Designing a minibinder against an Aspergillus thioesterase domain-containing protein

The target is a thioesterase domain-containing protein from Aspergillus, possibly just one domain of it.

Target sequence: MCHRRSNGGSAPCPAYVLAARLLQDKSYAPYGSFQRHNDADGDRFGYFGGTLATAETIPTRLILRRRTLQPPLATSPPWPDSKTKPSLAQLSGLLADIIVIFELSSPGVSGHPSTAHGGVLASCFDETMHKAVAAHLLETRQVGKPYTAQLDIRYHRPVQVPGFLIIRAKVVARIGRKFWLRAVASQQLDHGEESLTTDAVALFLQLGDSTSGRL

Starting binder, 90 residues: KFSEEVVELIKIIIEVLKKMKKEAKDDDDPDNEELAQKLIKKLEKAMKSSDESIEEIIKDAKKVIKKVKGNEEEAEALRFLVRILGKQFQ

Modelled complex:
């Protein structure tokens, strides 16, 4: 929720400042700028287009794609040790393929009071990571659809609701039909700095044949 | 008169609308071009005169977003920004 300061001048709403910065950043553009061919979300009334697109759940989101995607590594990455906490350096070093800003309502997506349900966070990670894989498939003119094979999430801090959640996702490696995803989530609370809340790794599989149309 | 935050947000909304107008012109879509231009003018007037109701501007923006055809990427950004604008005046 955006708040005004009590005196001294206006304080920027965190979601406004981040959204404005990202929309003015030449490295990113709205996701729809890239999906003009056959990568359209055909299920506009499904999970994120319908069930979670209500005033009580996720009333709006902004989806951004990096204009120039970095090529994935050709070797599988080591997964983060479960005891190693991520840092702001990891957040700033991730040249994300996809950034989504989710508006999260309360209580519709709450788990504990004023805190986002862990399952809703998992859904937001899966959606953001799926779009990152789809962006790489589109960039290389490949057919087939990505499917989540494994999603591993670490919850470091409560995500406040109502509020805005920022998820950055990147395809870090690809071997054939296997895509390894890294993602981090943060909130921009009252003080303007992003606070890392959650991180994830995932394995996605492209079903069917890759670029040649085999299988 | 609007706060510095609101003026900056309105300017960003105008920038998005200018992109929508240009794309509508390039696609030979005069209906969408006119819709974008009319909203741009209302927002510019609101920044100058301060006698425009912000709530009425938000209603008009939501109507334009529903009527705009073909430019889903800018419409997505516009819908997000207009919602943020509305939350400044709840």
């Amino acid at each position: 929720m955006c708040h005004r300061r009590s005196n001294g001048g206006s304080a920027p709403c965190p979601a406004y400042v981040l959204a404005a910065r990202l929309l003015q950043d030449k490295s990113y553009a709205p996701y729809g700028s890239f999906q003009r061919h056959n990568d359209a979300d055909g299920d506009r009334f499904g999970y994120f287009g319908g069930t979670l697109a209500t005033a009580e759940t996720i009333p709006t989101r902004l989806i951004l794609r990096r204009r120039t995607l970095q090529p994935p590594l050709a070797t599988s990455p080591p997964w983060p040790d479960s005891k190693t906490k991520p840092s702001l350096a990891q957040l700033s070093g991730l040249l994300a393929d996809i950034i989504v800003i989710f508006e999260l309502s309360s209580p519709g997506v709450s788990g504990h009071p004023s805190t986002a349900h862990g399952g809703v966070l998992a859904s937001c990670f899966d959606e953001t990571m799926h779009k990152a894989v789809a962006a790489h498939l589109l960039e290389t003119r490949q057919v087939g659809k990505p499917y989540t094979a494994q999603l591993d999430i670490r919850y470091h801090r409560p995500v406040q609701v109502p509020g805005f959640l920022i998820i950055r996702a990147k395809v870090v490696a690809r071997i054939g039909r296997k895509f390894w995803l890294r993602a981090v989530a943060s909130q921009q609370l009252d003080h303007g700095e992003e606070s890392l809340t959650t991180d994830a790794v995932a394995l996605f599989l492209q079903l069917g044949d890759s670029t040649s149309g085999r299988l | 008169k609007f706060s510095e935050e609101v003026v900056e947000l309105i300017k960003i909304i105008i920038e998005v609308l200018k992109k929508m107008k240009k794309e509508a012109k390039d696609d030979d879509d005069p209906d969408n071009e006119e819709l974008a231009q009319k909203l741009i003018k209302k927002l510019e007037k609101a920044m100058k005169s301060s006698d425009e109701s912000i709530e009425e501007i938000i209603k008009d923006a939501k109507k334009v977003i529903k009527k705009v055809k073909g430019n889903e990427e800018e419409a997505e950004a516009l819908r997000f920004l207009v919602r943020i604008l509305g939350k400044q005046f709840q």

The site on the target includes a helix bearing Tyr16, Ala20, Leu23 and Gln24, strand residues such as Thr60, Arg61, Leu62, Glu103 and Phe164, and neighbouring loops. The starting binder meets it with helices 1 and 4. All structures here are computed rather than measured, so read every effect on binding as a prediction. Each trial makes replacements in the incumbent, the best binder so far, and is compared with it.

Q: What does E15A do in helix 1?

A: The prediction is essentially unchanged, and the incumbent stays. The binder shifts, but neither glutamate nor alanine holds a lasting contact with the target, which may explain why the charge is dispensable.

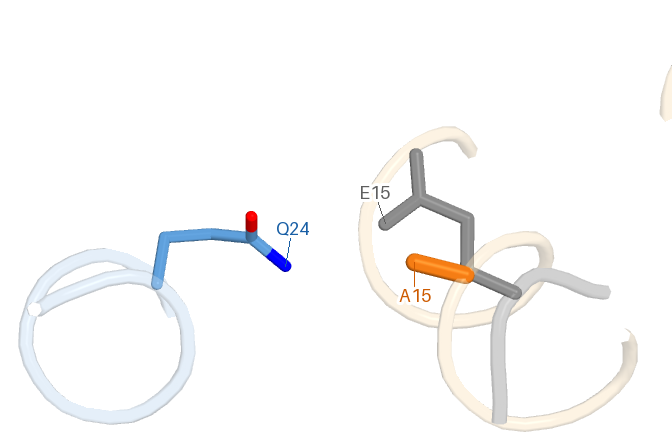
E15A near target Gln24, with the old side chain gray, the new one orange and target residues blue. Here and below, any dashes link polar atoms that lie close in one sampled model; the description keeps to bonds found in a majority of the models.

Q: How do F80L and R83Y fare in helix 4?

A: They come out behind in the prediction and are dropped. Binder Phe80 nestles among target residues including Leu62, Ile101 and Phe164, while binder Arg83 forms a salt bridge with target Glu103. The variant cannot be placed reliably, so its contacts are unknown. Losing either the ring or the charge could be responsible.

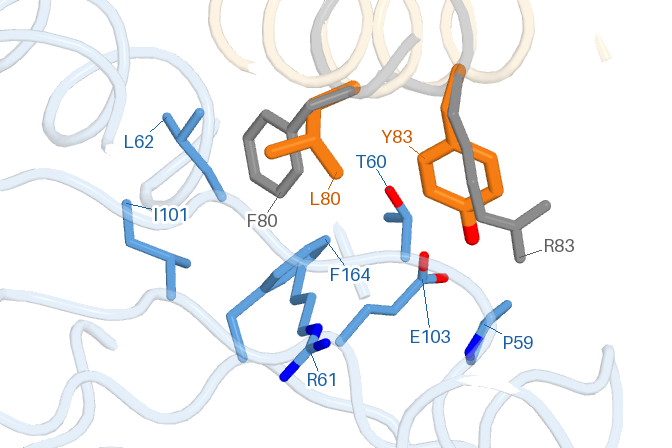
F80L and R83Y laid onto the earlier design's pose, near target Thr60, Leu62, Glu103 and Phe164.

Q: What follows from E8I with Q88S?

A: The modelled interface holds level, and neither is kept. In helix 1, isoleucine rests against target Gln24, which glutamate only grazed. In helix 4, position 88 trades a faint contact with target Cys13 for faint ones with Arg4 and Tyr16.

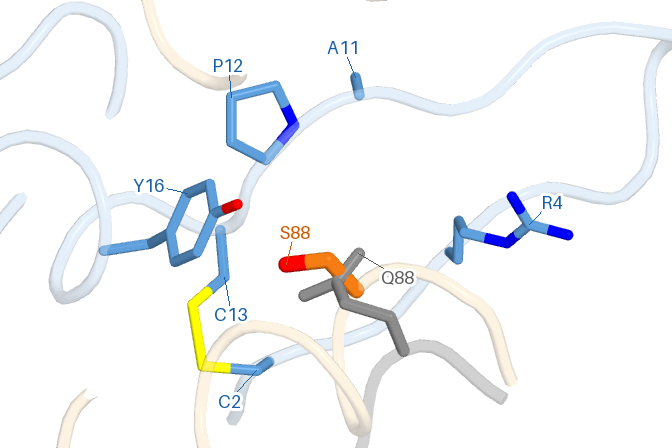
Q88S near target Arg4, Cys13 and Tyr16.

Q: And I12A, in helix 1?

A: This replacement is predicted to stabilize the complex and joins the incumbent. Alanine lies against target Ala20 just as isoleucine did, but the binder shifts, bringing its Glu76 against target Ser33 and its Lys19 near the similarly charged target Arg67. A smaller side chain may let the facing helices settle together more comfortably.

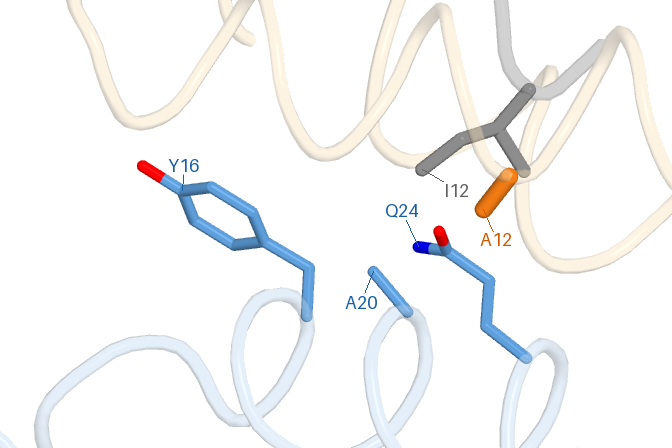
I12A near target Tyr16, Ala20 and Gln24.

Q: What happens when helix 1 takes L9R and E15K?

A: The modelled interface deteriorates, and both are discarded. Arginine keeps leucine's contact with target Tyr16 and adds a backbone hydrogen bond, while lysine meets target Gln24 more fully than glutamate did. However, the binder moves, separating its Glu5 from target Val17 and its Glu76 from target Ser33. Those losses, or the added positive charge, may outweigh the local gains.

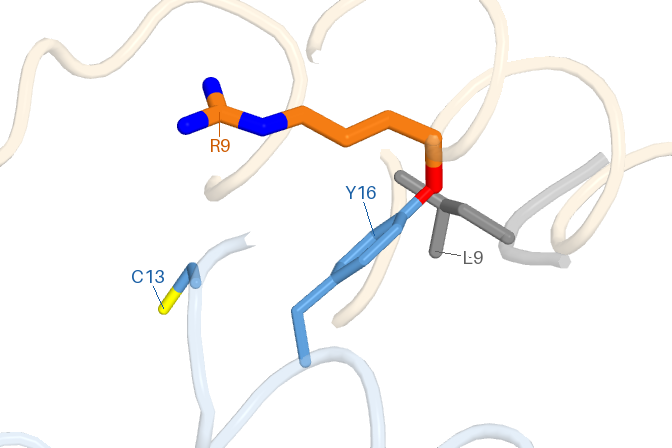
L9R near target Cys13 and Tyr16.

Q: How does E5F compare?

A: It comes out behind in the prediction and is left out. Binder Glu5, early in helix 1, sits against target Tyr16 and Val17. A ring might seem to suit those neighbours, but the variant has no dependable binding position, so crowding is only a guess at the cause.

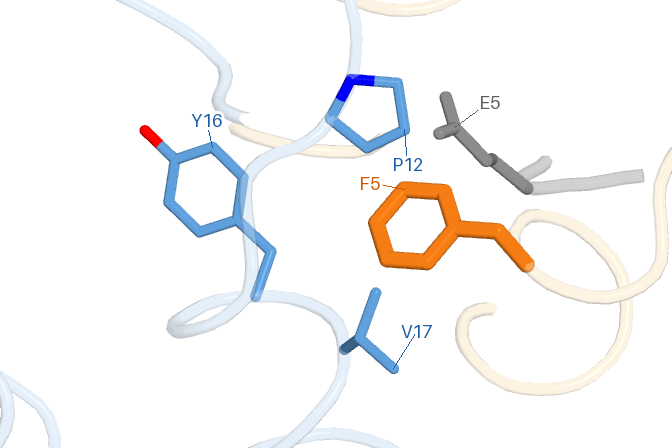
E5F near target Pro12, Tyr16 and Val17.

Q: What do E4L and K19D do together in helix 1?

A: The modelled interface improves greatly, and both are carried forward. Where lysine put a positive charge near target Arg67, aspartate forms a salt bridge with it. Binder Glu8 and Glu15 also gain contacts with target Gln24, and binder Ala12 with target Leu23, though binder Leu9 leaves target Tyr16. Position 4 makes no persistent contact before or after. Turning repulsion into attraction is therefore the likelier explanation, but this trial does not separate the replacements.

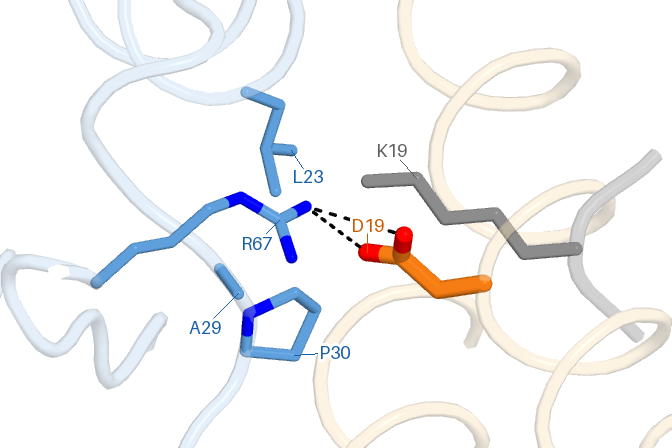
K19D near target Leu23, Pro30 and Arg67.

Q: Where do E5A and R83H leave the design?

A: It comes out ahead in the prediction and becomes the incumbent. Binder Ala5 only brushes target Tyr16 and Val17, loosening glutamate's contact with the latter. At position 83, histidine stays against target Thr60 and exchanges arginine's salt bridge to target Glu103 for a hydrogen bond. A shorter, less flexible partner may suit that acid, but the contacts do not clearly explain the gain, and either replacement could supply it.

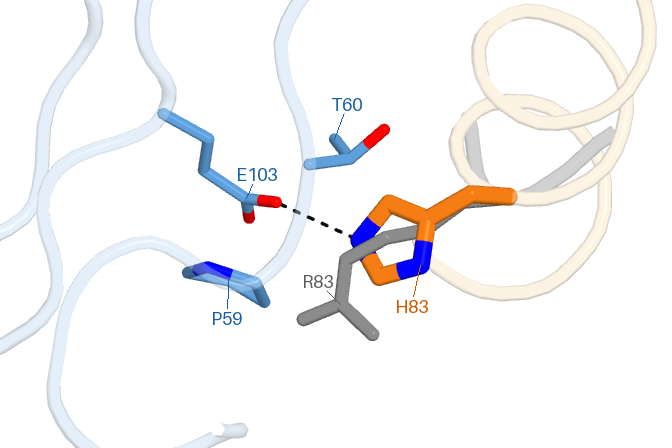
R83H near target Pro59, Thr60 and Glu103.

Q: What is the effect of E73G and Q88I in helix 4?

A: They are predicted to destabilize the complex and are not kept. Binder Glu73 lies along target Pro30, Tyr31 and Gly32, a stretch that glycine hardly reaches. Glycine also tends to loosen helices. Isoleucine retains glutamine's contact with target Tyr16 and reaches Met1, but binder Phe89 loses that tyrosine. Either change could carry the cost.

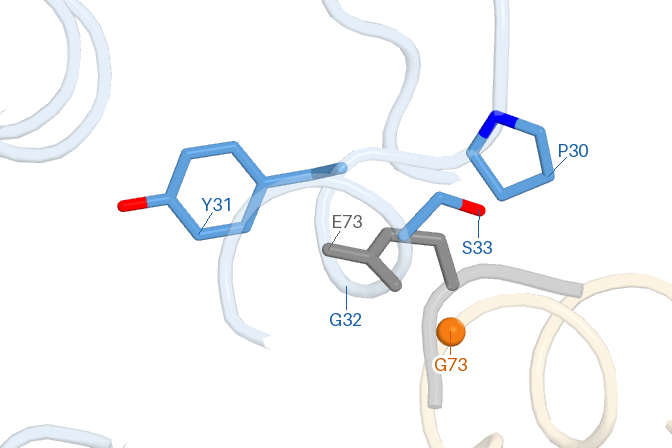
E73G near target Pro30, Tyr31, Gly32 and Ser33.

Q: What about Q88I paired with K62E?

A: The modelled interface deteriorates, so the incumbent stands. Position 62, in helix 3, has no stable target contact with either charge. Binder Ile88 again meets target Tyr16 while binder Phe89 loses it. The repetition suggests that isoleucine disturbs its neighbour, although an effect of K62E cannot be excluded.

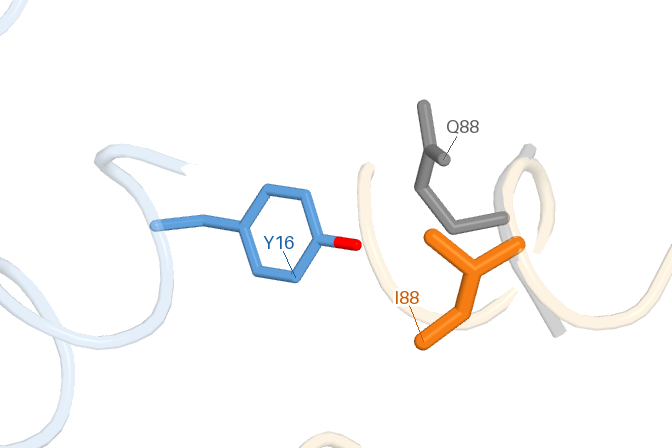
Q88I near target Tyr16.

Q: How does a trial of V16T and H83R turn out?

A: It falls far behind in the prediction and is dropped. Threonine puts a hydroxyl where valine, in helix 1, pressed against target Leu23, and that hydrophobic contact nearly disappears. Arginine regains its salt bridge with target Glu103, yet the binder shifts and its Glu8 loses a salt bridge with target Arg21. Weaker packing along the target helix may be the cause, though reversing R83H could contribute.

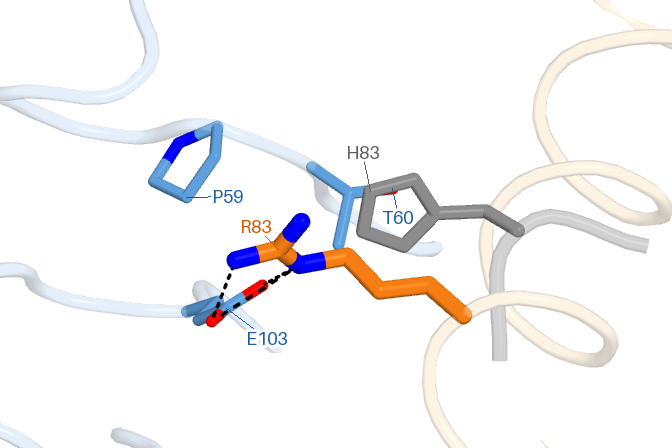
H83R near target Pro59, Thr60 and Glu103.

Q: Does F80W change the prediction?

A: Hardly, and phenylalanine stays. Tryptophan keeps contact with target Ala19, Arg61 and Leu62, reaches Tyr16 and hydrogen bonds to Thr60, while binder Val16 loses target Leu23. The site appears to accommodate a larger aromatic ring, with gains and losses roughly cancelling.

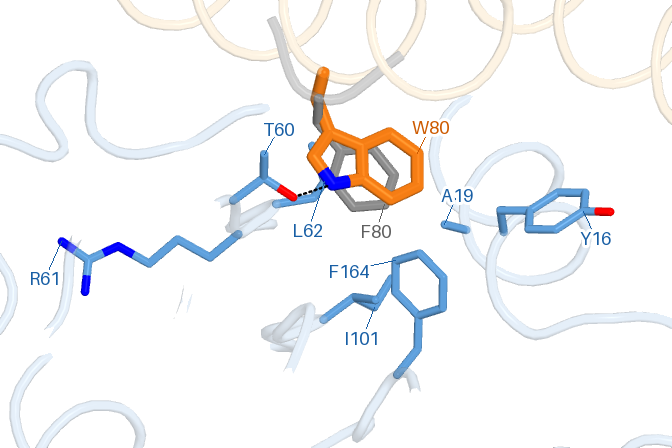
F80W near target Tyr16, Ala19, Thr60, Arg61 and Leu62.

Q: What comes of E76D with I84L in helix 4?

A: The modelled interface deteriorates sharply, and neither is adopted. The shorter aspartate meets target Ser33 instead of making glutamate's salt bridge to target Arg61. Leucine touches target Tyr16 and Phe164 as isoleucine did, but binder Phe89 comes away from Tyr16. Both replacements preserve chemical character, which suggests that reach or shape matters here.

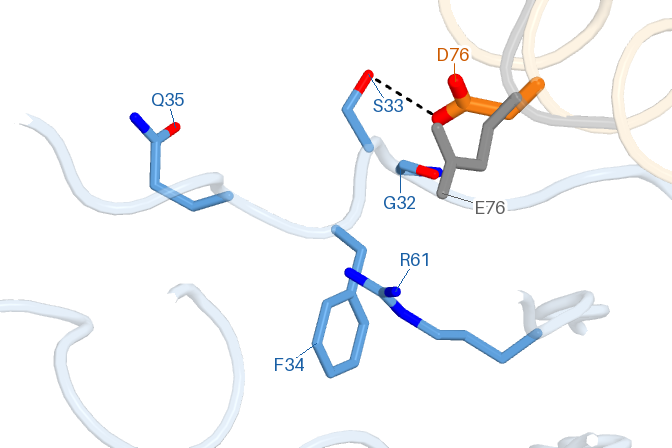
E76D near target Ser33 and Arg61.

Q: How do A12S and Q88G fare?

A: They are predicted to destabilize the complex strongly and are discarded. Serine keeps alanine's contacts with target Ala20 and Leu23 and adds a hydrogen bond to the Ala20 backbone. Glycine gives up glutamine's contact with target Tyr16. Burying a hydroxyl may cost more than its bond repays, and glycine may fray the end of helix 4, but their shares are unknown.

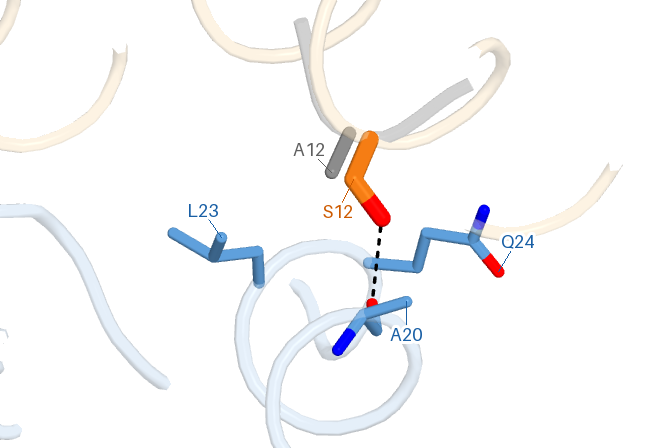
A12S near target Ala20, Leu23 and Gln24.

Q: What does A77R do in helix 4?

A: It comes out far behind in the prediction, so alanine remains. Alanine sits against target Pro30. Arginine also hydrogen bonds to the backbone of target Leu23 and Tyr28, but brings its charge near target Lys26 and Arg67. The binder shifts, and its Glu8 loses hydrogen bonding to target Gln24. Bulk and repulsion probably outweigh the new bonds.

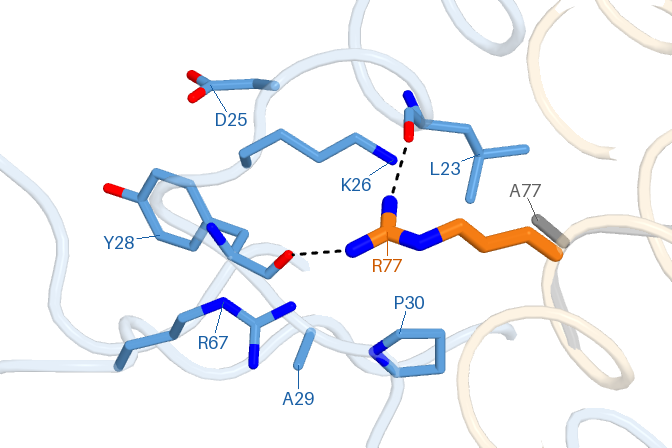
A77R with the old binder laid onto the new pose, near target Leu23, Lys26, Tyr28, Pro30 and Arg67.

Q: And F80L combined with Q88Y?

A: The modelled interface deteriorates severely, and the incumbent stays. Leucine merely skims target Leu62, where phenylalanine also engaged Ala19, Thr60 and Arg61. Position 88 leaves target Tyr16 for Phe164 and a hydrogen bond to Glu103 as the binder moves. Both trials containing F80L fall behind while tryptophan is tolerated, pointing to a need for an aromatic ring, though leucine is never tested alone.

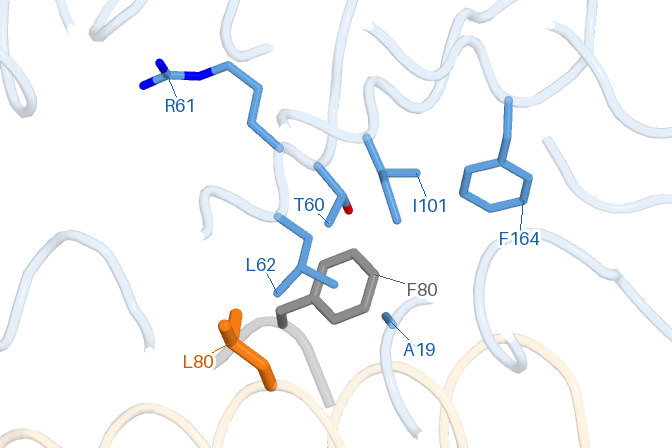
F80L near target Ala19, Thr60, Arg61 and Leu62.

Q: What results from E15A with I84L?

A: The pair comes out behind in the prediction and is set aside. Position 15 still meets target Gln24, and position 84 still meets target Tyr16 and Phe164. The losses lie elsewhere: binder Ala12 and Val16 leave target Leu23, and binder Phe89 leaves target Tyr16. Suspicion falls on leucine, since E15A alone is neutral, although only in the starting design.

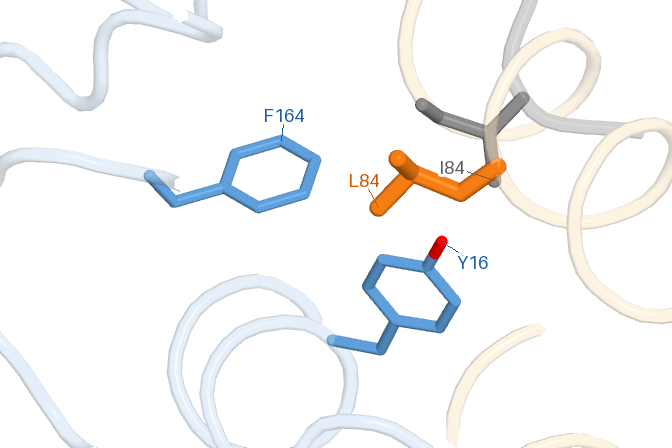
I84L near target Tyr16 and Phe164.

Q: How does I84L do alongside V7R?

A: This combination is predicted to destabilize the complex greatly and is not kept. Position 7, in helix 1, forms no regular target contact as either residue. Binder Leu84 keeps target Tyr16 and Phe164, but binder Phe89 loses Tyr16, as in every trial with I84L. Isoleucine's branching may help organize this end of the interface. The contacts do not explain the size of the drop.

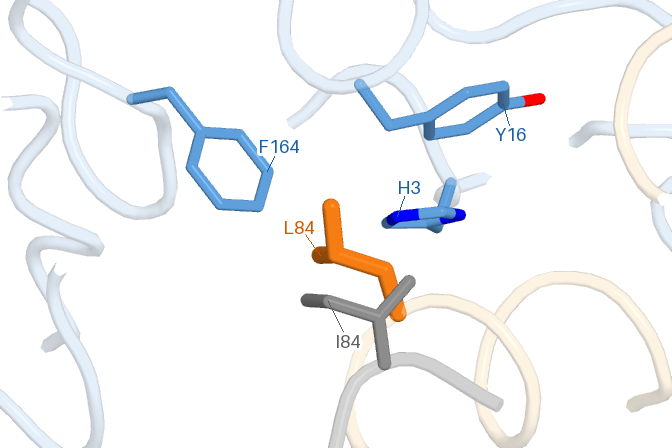
I84L near target His3, Tyr16 and Phe164.

The best design overall carries E4L, E5A, I12A, K19D and R83H. It comes out far ahead of the start in the prediction, with a confidently modelled interface.

Final sequence: KFSLAVVELIKAIIEVLKDMKKEAKDDDDPDNEELAQKLIKKLEKAMKSSDESIEEIIKDAKKVIKKVKGNEEEAEALRFLVHILGKQFQ

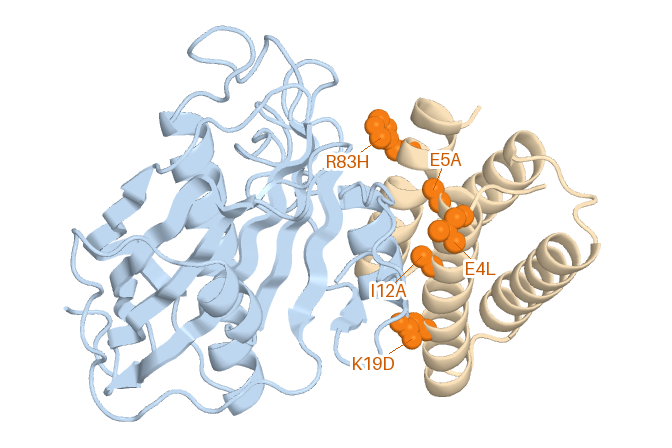
The final complex, with the target pale blue, the binder pale orange and side chains that differ from the start as orange spheres.

On binder helix 4, the predictions favor an aromatic ring at 80 against target Ala19, Thr60, Arg61 and Leu62, and isoleucine at 84 against target Tyr16 and Phe164, with binder Gln88 and Phe89 also covering that tyrosine. Around this core, binder Glu73 lies along target Pro30 to Gly32, binder Glu76 pairs with target Arg61, and binder His83 and Lys87 engage target Glu103.

On helix 1, they favor a small nonpolar residue at 12 facing target Ala20, valine at 16 joining binder Leu81 against target Leu23, and acids at 8 and 19 opposite target Arg21 and Arg67 respectively.

Replacements tested alone argue against phenylalanine at binder position 5, isoleucine at 12 and arginine at 77. Paired ones warn, less certainly, against leucine at 80 or 84, isoleucine at 88, hydroxyls at 12 or 16, a positive charge at 19, a shortened acid at 76 and glycine in helix 4. An extra hydrogen bond brings little predicted benefit when the surrounding fit is disturbed.